Mutations in an antibody Fv designed against a Halomonas phage tail assembly protein

A glutamate on one of the target's strands, met by two arginines from the third heavy-chain loop, was the most distinctive residue of the site. The target was a phage tail assembly protein from Halomonas, possibly a single domain of it, and the site took in strands, loops and a neighboring helical face. All structures and outcomes described here were computed, and none was measured in an experiment.

Target sequence: MTAKTEANAVEQVTQAATQPATAPGVPTKNVELDTPIKRGKTDITEINVRKPLSGALRGVALVDLLNMDTRSLQKVLPRITEPALTEADCRELDPADLLQLGTAVSNFLLGKRAEG

Starting Fv: VH: QVQLQQSDAELVKPGASVKISCKASGYTFTIYFTHWAKQKPEQGLEWIGYIYPFLDLIKYNEKFKGKATLTADKSSSTAYMQLNSLTSEDSAVYFCKRRIRGHWGQGTTLTVSS VL: DIQMTQSPASLSVSVGETVTITCRASENINRRLAWYQQKQGKSPQLLVYAAYLLGDGVPSRFSGSGSGTQYSLKINSLQSEDFGSYYCQHISFYGRTFGGGTRLEIK

Computed backbone of the complex, before any changes:
Amino acid sequence: MTAKTEANAVEQVTQAATQPATAPGVPTKNVELDTPIKRGKTDITEINVRKPLSGALRGVALVDLLNMDTRSLQKVLPRITEPALTEADCRELDPADLLQLGTAVSNFLLGKRAEG
Amino acid sequence: QVQLQQSDAELVKPGASVKISCKASGYTFTIYFTHWAKQKPEQGLEWIGYIYPFLDLIKYNEKFKGKATLTADKSSSTAYMQLNSLTSEDSAVYFCKRRIRGHWGQGTTLTVSS
Amino acid sequence: DIQMTQSPASLSVSVGETVTITCRASENINRRLAWYQQKQGKSPQLLVYAAYLLGDGVPSRFSGSGSGTQYSLKINSLQSEDFGSYYCQHISFYGRTFGGGTRLEIK
């Protein structure tokens, strides 16, 4: 019983942390980076941010995301970005890029759809 | 289609103030920085500053502190730059721009004439 | 504040020639640099960002290179539409600085 319950919880967290990049019906927001991230031979020049579902928000207070808390963004962004960012990638982001990504998250949390 | 539409050319007297607008469309205005630049006739470009509307975060080039004031109206997706105490040195074309890979506004020509 | 020294200030060349424009930063800017082209009476247009990445739709005859404090824009086989002014810009959350510009004129 306990071992199965823990395995199920880990599986749920893992699935939430790896949300599909382009799931049907999940809103996304494209964010172009001023300072691209190098990934081997390629450069990541833009990030698609998915609307975070409750599973992607585990372990993170919503108020911290709305306040642009960097630790909280570093935990959530890897779960909802395509290409998927690592926490290390997030720590190396230019501050302007981090703010733009964080604002995309905040807009989803606040339900804002101001742009067509 | 991303567009930045700036207000029309202005002809003003020394000592006056002017407010130049930059209306954004085709993107989420609040999630991007809006930058401003100055270009005097047949001269180079100077960065004035930026505004980040979601947080009302503003940064000025030190040269333009006290000269320029940046604001934004999130409901109309419009950034503004007010220039105070105008002199002939302020005669220039002023551009707004969304971040580096984004679009530039078409420019607003300001002529300060005594 | 970071200073950007751009050279040359002007250059007269013929169609088909290859040119190099340089920018030197007062300190290491870690490839946070853009290049713009501006034609008379128009807004600047992005050519290169992150020192070496071409902007969308920019012809491959343009290329950027450099690291640390030294950066270059190279234009191979100049076309008639390439004449105009060129600017580098240091890009930072803390501020941005344009180079002094280079006017590229037909010989």

Numbering is sequential along each chain and follows no antibody scheme. Binder residues are marked VH or VL, and unmarked residues belong to the target. In the starting model, VH CDR-H3 faced the glutamate, E32, and nearby D34. CDR-H1 and CDR-H2 covered the helix bearing A96, L99, Q100 and T103, while VL reached P36, K38, D43, D94 and P95. Each trial was made on the current lead, initially the starting design.

Trial 1 tested VH F33Y/R98K, which was predicted to come out about level with the current lead. In CDR-H1, VH F33 had rested against A96 and Q100, and the tyrosine kept only A96. In CDR-H3, VH R98 had only grazed E32, whereas the lysine formed a salt bridge with it. VL F93 also lost contact with L99. The new charge pair may have offset the reduced packing, or neither may have mattered much. The mutations were not kept.

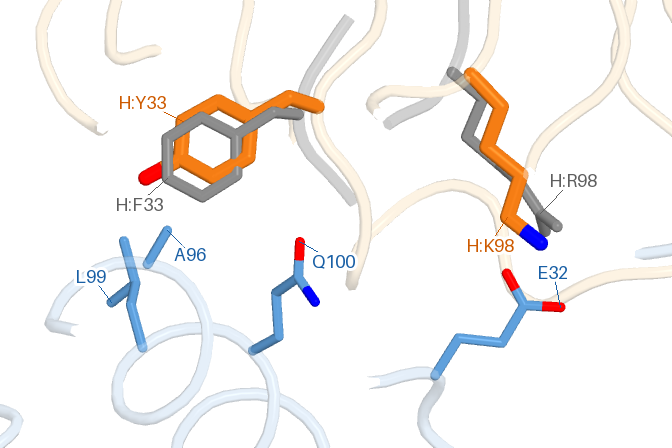
VH F33Y/R98K near target E32, A96, L99 and Q100, with old side chains in gray, new ones in orange and target residues in blue. The close-ups each come from a single predicted structure, whose polar contacts are dashed; the text counts only contacts that most of the models share.

Carrying VH F54D and VL L53W in trial 2, the binder was predicted to attach less firmly. The ring of VH F54 in CDR-H2 had lain against M68, T103 and S106. Aspartate retained T103 and paired with K112, but gave up the other two. The tryptophan in CDR-L2 touched P36 and D43, as leucine had, yet the adjacent VL Y52 lost its hydrogen bonds to K38 and D43, and VH Y52 lost its bond to the L99 backbone. Either a charge beside the nonpolar M68 or crowding by the larger VL side chain could have been responsible.

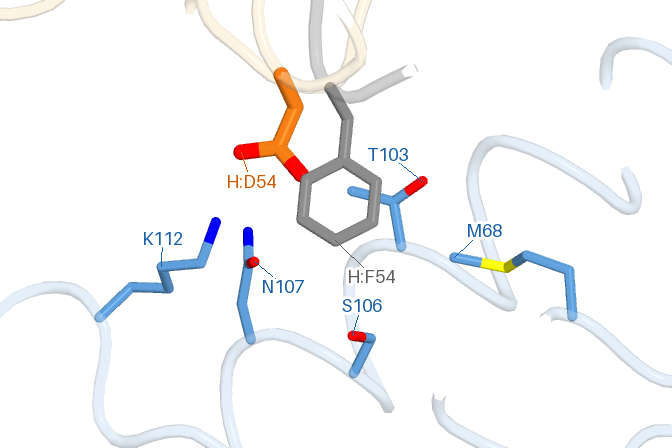
VH F54D with target M68, T103, S106, N107 and K112.

With VH T34I/D56G in place in trial 3, predicted binding rose. Neither position, in CDR-H1 and CDR-H2 respectively, made a lasting contact with the target before or after. However, VH I31 gained contacts with Q100 and A104 on the helix. The effect was presumably indirect: isoleucine might have supported its loop better, and glycine permits backbone angles that other residues disfavor. Their contributions could not be separated, and both were carried forward into the current lead.

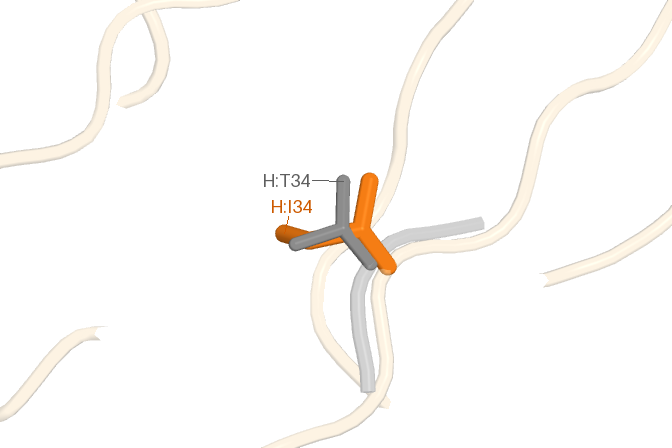
VH T34I, with no target residue close enough to be drawn.

Following VH I100T in trial 4, the target was expected to be bound better than by the current lead. The isoleucine in CDR-H3 had touched only D34, whereas threonine lay along E32, L33 and D34. VH R101 added a hydrogen bond to T45 and VH F33 reached L99, although VL Y49 left P36. A smaller side chain with a hydroxyl probably fitted this acidic stretch better than a purely hydrocarbon one. As the only mutation, it could be credited with the gain, and it was retained.

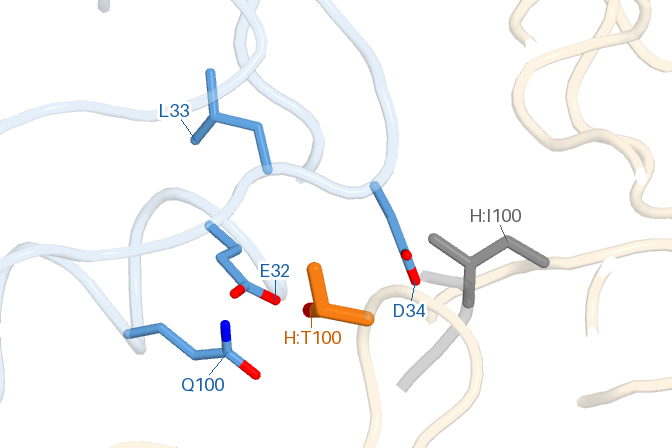
VH I100T with target E32, L33, D34 and Q100.

When VH F54Q/L55I was tested in trial 5, it came out roughly even with the current lead in the prediction. Glutamine kept the contact with T103 but not those with M68 and S106. Next to it in CDR-H2, VH L55 had skimmed M68 and L99, and isoleucine skimmed L99 alone. The ring at VH 54 therefore seemed dispensable, which suggested that losing it was not by itself the explanation for trial 2. The current lead was unchanged.

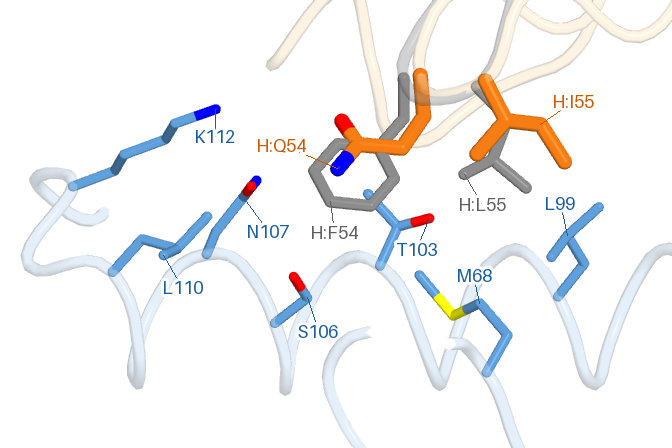
VH F54Q/L55I with target residues including M68, L99, T103 and S106.

Carrying VH T100L/R101P in trial 6, the Fv was modelled as holding the target less firmly. Leucine touched only D34, as the original isoleucine had. VH R101 had lain against E32 and hydrogen-bonded to T45, including its backbone; proline kept the E32 contact but has no hydrogen to donate. The salt bridges from VH R99 to D97 and from VL R96 to D34 also disappeared. Both mutations removed polar groups from a loop facing an acidic surface, and proline may also have altered the loop's shape.

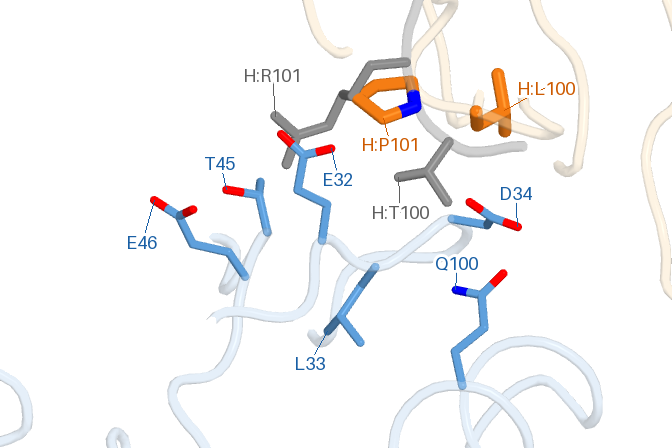
VH T100L/R101P with target residues including E32, L33, D34 and T45.

With VH Y32I and VL Y52F in place in trial 7, computed binding fell. VH Y32 in CDR-H1 had hydrogen-bonded to the E32 backbone and leaned on Q100, while isoleucine made only slight contact with Q100. In CDR-L2, phenylalanine stayed against D43 but lacked the hydroxyl that had bonded to K38 and D43. VH I31 also slipped from Q100 and A104, and VH R98 lost a salt bridge that it made with E32 in the current lead. Both tyrosines had supplied hydrogen bonds, so the decline could not be assigned to either one.

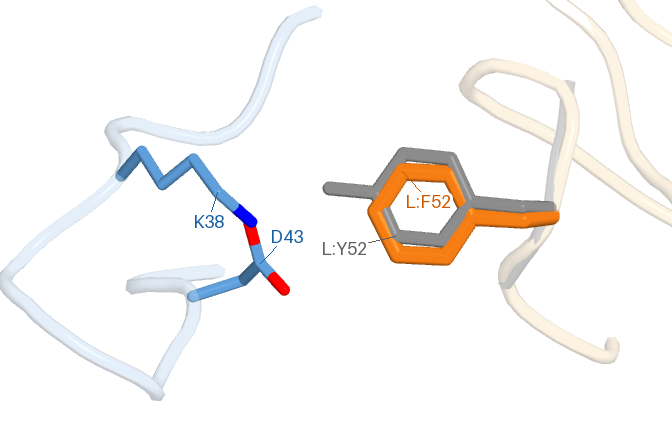
VL Y52F with target K38 and D43.

Following VH L55V in trial 8, the target was predicted to be bound about as well as before. Leucine had been only marginally in touch with M68 and L99, and the shorter valine had no persistent contact. As in trial 5, this CDR-H2 position appeared to contribute little, and leucine was kept.

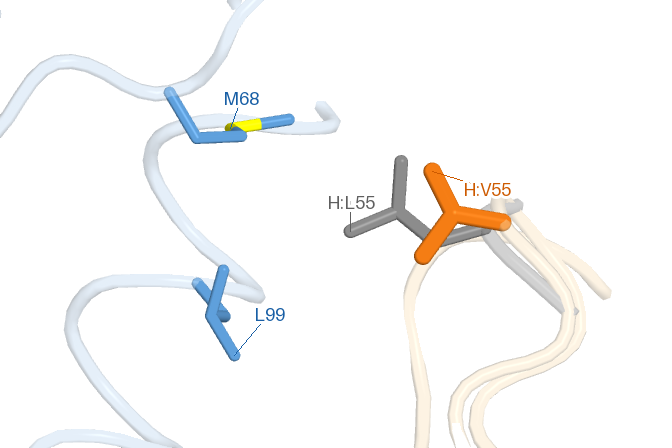
VH L55V with target M68 and L99.

Tested in trial 9, VH F33L with VL F93V came out behind the current lead in the calculation. VH F33 had covered A96, L99 and Q100, with a backbone hydrogen bond to Q100, and leucine maintained none of this. In CDR-L3, valine still met P95 and A96 but fell short of L99. VH T28 and VH I31 also lost K29. The smaller side chains probably left the helix poorly covered. Because the VL contact with L99 had also vanished in trials 1 and 5 without a net penalty, VH F33L was the likelier cause, although it was not isolated.

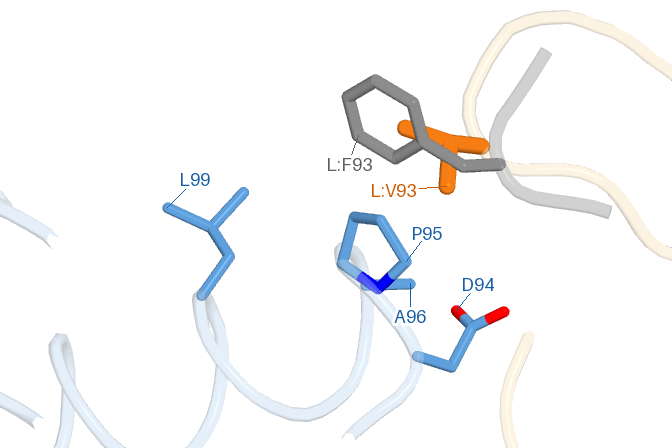
VL F93V with target D94, P95, A96 and L99.

Carrying VH F29I/R101Y in trial 10, the binder was predicted to attach far less firmly. VH F29 in CDR-H1 had merely brushed E115, and isoleucine made no regular contact. Tyrosine at VH 101 abandoned E32 and T45, instead lying against D34 and bonding to its backbone. VH F33 came away from A96 and Q100, and VH R99 lost its salt bridge to D97. Together with trial 6, this pointed to a need for the long, positively charged arginine. However, a phenylalanine at VH 29 commonly supports CDR-H1 from within, so its replacement may have contributed to the large drop.

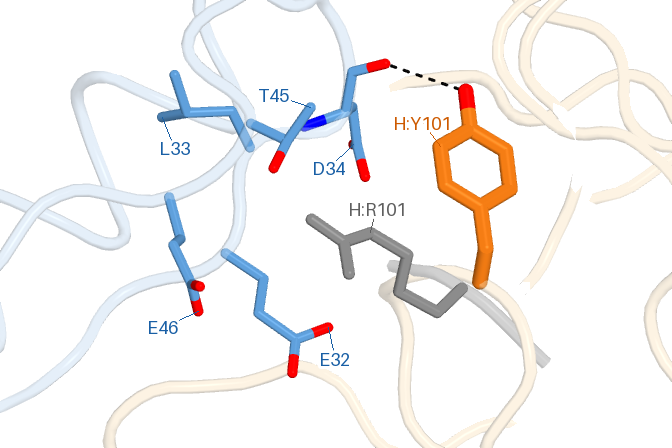
VH R101Y with target E32, L33, D34, T45 and E46.

With VH T100I and VL R96H in place in trial 11, predicted binding stayed about level. Restoring isoleucine again narrowed the contacts at VH 100 to D34. Histidine in CDR-L3 lost the arginine's salt bridge to D34 and made no replacement contact. New hydrogen bonds arose elsewhere, including one from VH R101 to the L33 backbone. Since threonine had outperformed isoleucine in trial 4, removing VL R96 may have compensated for the reversion. Neither mutation was adopted.

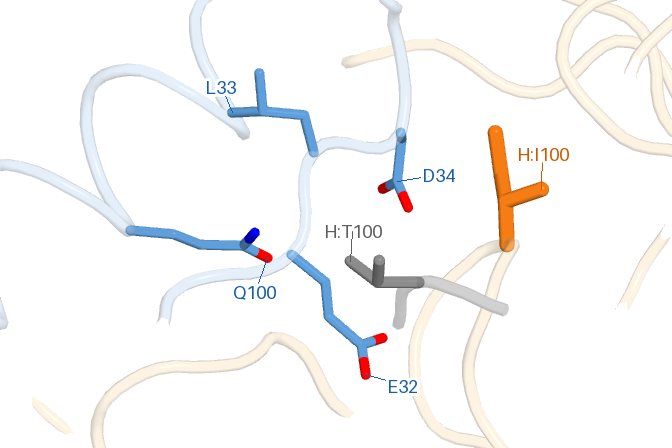
VH T100I with target E32, L33, D34 and Q100.

Following VH Y52T and VL A50N in trial 12, the target was expected to be held about as well as by the current lead. VH Y52 in CDR-H2 had rested on L99 and hydrogen-bonded to its backbone and to T103, whereas threonine scarcely reached L99. Asparagine in CDR-L2 touched P36 just as alanine had. New contacts of VH F54 with L110, VH L55 with L99 and VL Y49 with P36 may have made up the difference. The tyrosine thus seemed less essential than its contacts implied, but the current lead stood.

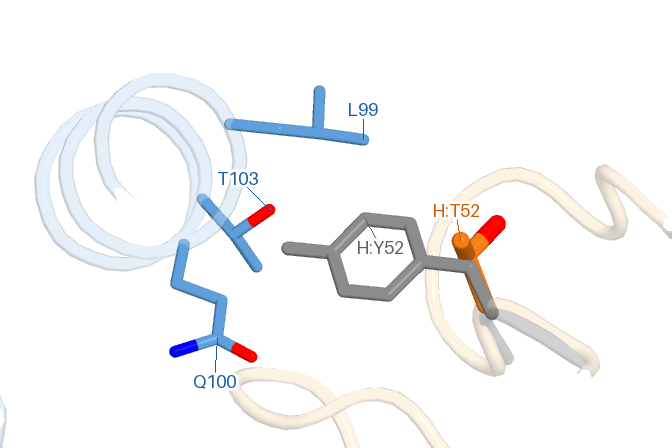
VH Y52T with target L99, Q100 and T103.

When VH R98N was tested in trial 13, the prediction placed it about level with the current lead. Asparagine lost the salt bridge to E32 and made no stable contact of its own. VH R99 switched from D34 to E32, restoring a charge pair there. The neighboring arginines of CDR-H3 appeared partly redundant, which would explain why removing this one cost little. The mutation was not carried forward.

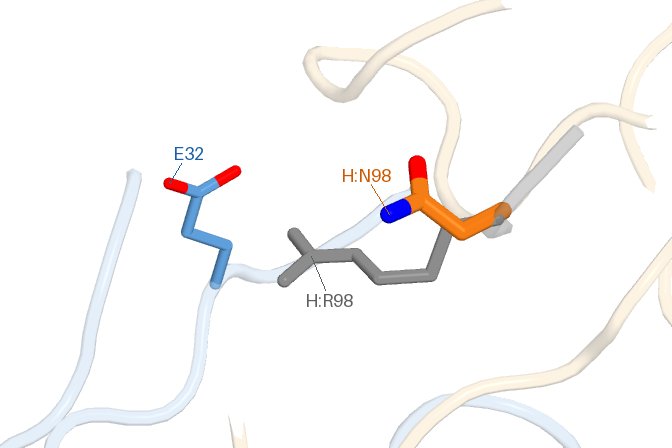
VH R98N with target E32.

Carrying VH Y32R/F54Y in trial 14, the Fv was computed to attach less firmly. Arginine gave up the tyrosine's contacts with the E32 backbone and Q100, bonded to the G116 backbone instead, and placed a positive charge near K29. Tyrosine at VH 54 kept M68 and T103 and hydrogen-bonded to S106. As in trial 7, VH I31 lost Q100 and A104, and VH Y52 also lost its bond to the L99 backbone. The conservative change at VH 54 made VH Y32R the more plausible cause, through charge repulsion and loss of the ring.

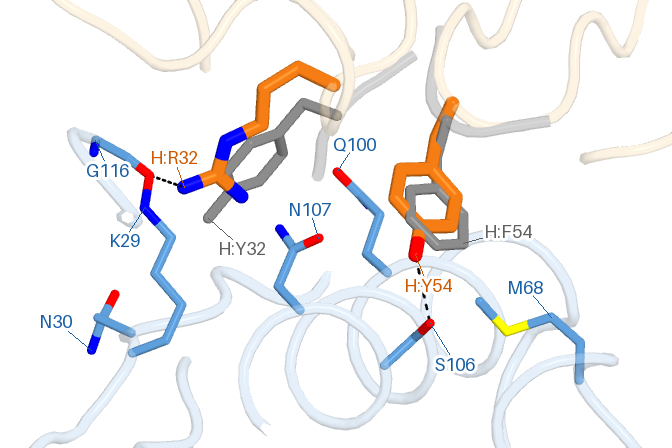
VH Y32R/F54Y with target residues including K29, N30, M68, Q100, S106 and G116.

With VH I58T and VL R96S in place in trial 15, predicted binding rose. VH 58 in CDR-H2 lay clear of the target with either side chain, and serine removed the VL salt bridge to D34. Contacts formed between VH I31 and T103, VH Y32 and E32, and VH L55 and L99, while others were lost, including the VH R99 salt bridge to D97. These exchanges did not clearly explain the gain. Consistent with trial 11, a second arginine at D34 alongside VH R99 may have been unnecessary, but VH I58T could equally have helped. Both mutations entered the current lead.

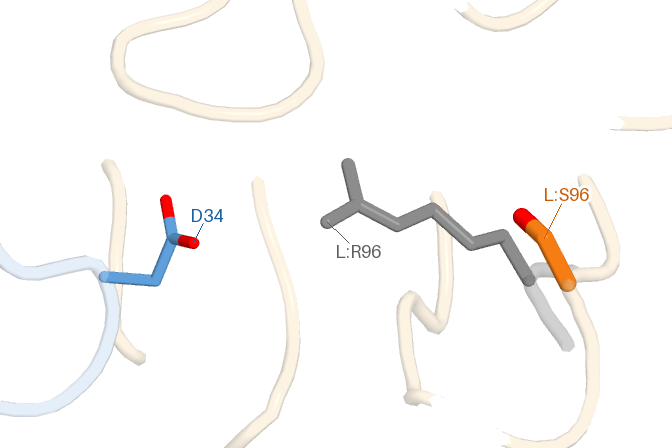
VL R96S with target D34.

Following VL Y94F in trial 16, the target was predicted to be bound about as well as by the current lead. The CDR-L3 tyrosine had only a glancing contact with P95, and phenylalanine had no consistent one, while VH F33 regained L99. The hydroxyl apparently mattered little at this peripheral position, and the mutation was not kept.

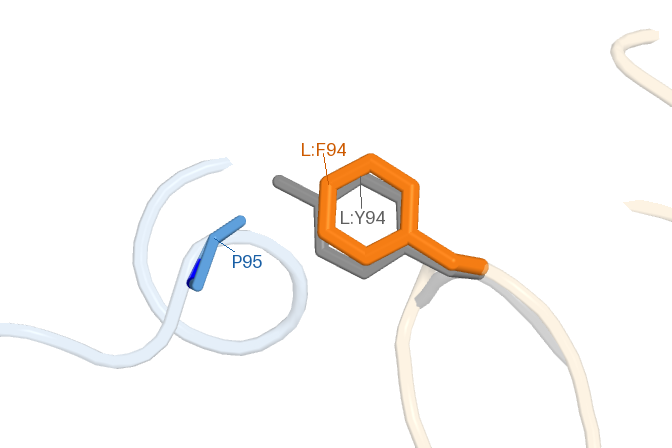
VL Y94F with target P95.

The best design overall was that of trial 15, carrying VH T34I/D56G/I58T/I100T and VL R96S. It was predicted to bind far better than the starting design, and its interface was modelled with confidence.

Final Fv: VH: QVQLQQSDAELVKPGASVKISCKASGYTFTIYFIHWAKQKPEQGLEWIGYIYPFLGLTKYNEKFKGKATLTADKSSSTAYMQLNSLTSEDSAVYFCKRRTRGHWGQGTTLTVSS VL: DIQMTQSPASLSVSVGETVTITCRASENINRRLAWYQQKQGKSPQLLVYAAYLLGDGVPSRFSGSGSGTQYSLKINSLQSEDFGSYYCQHISFYGSTFGGGTRLEIK

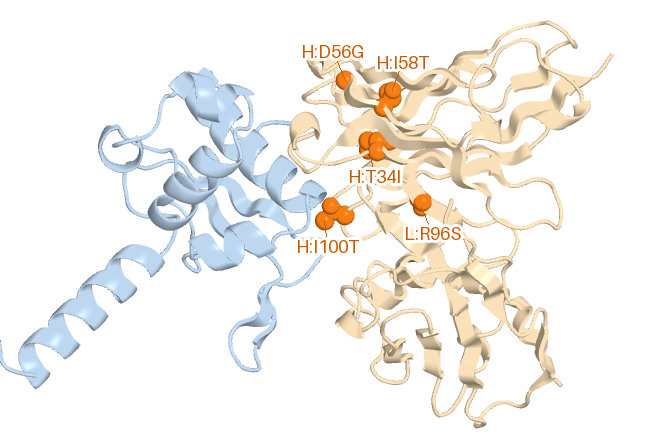
The whole final complex, with the target in pale blue, the binder in pale orange and side chains that differ from the start as orange spheres.

For the acidic stretch from E32 to D34, the predictions favored a basic, polar CDR-H3. Threonine suited VH 100, where it ultimately hydrogen-bonded to D34 and Q100, and arginine suited VH 101, where it paired with E32 and bonded to the L33 and T45 backbones. VH R99 and VL R32 supplied further salt bridges to D34 and D94. Not every charge pair was needed, since VH R98 and VL R96 could each be replaced without a net predicted loss.

On the helix, the predictions favored VH I31 with aromatic side chains at VH 32, VH 33 and VL 93, covering P95, A96, Q100, T103 and A104. At K38 and D43 they favored a tyrosine at VL 52 with its hydrogen bonds intact. VH 52, VH 55 and VL 94 were more tolerant, VH 54 accepted glutamine, and changes away from the contact surface accompanied two of the gains. The changes to avoid, all inferred from paired mutations, were replacing VH R101 or VH Y32, shrinking the rings over A96 and L99, and placing a positive charge near K29 or, less certainly, an acid beside M68 or a bulky residue at VL 53.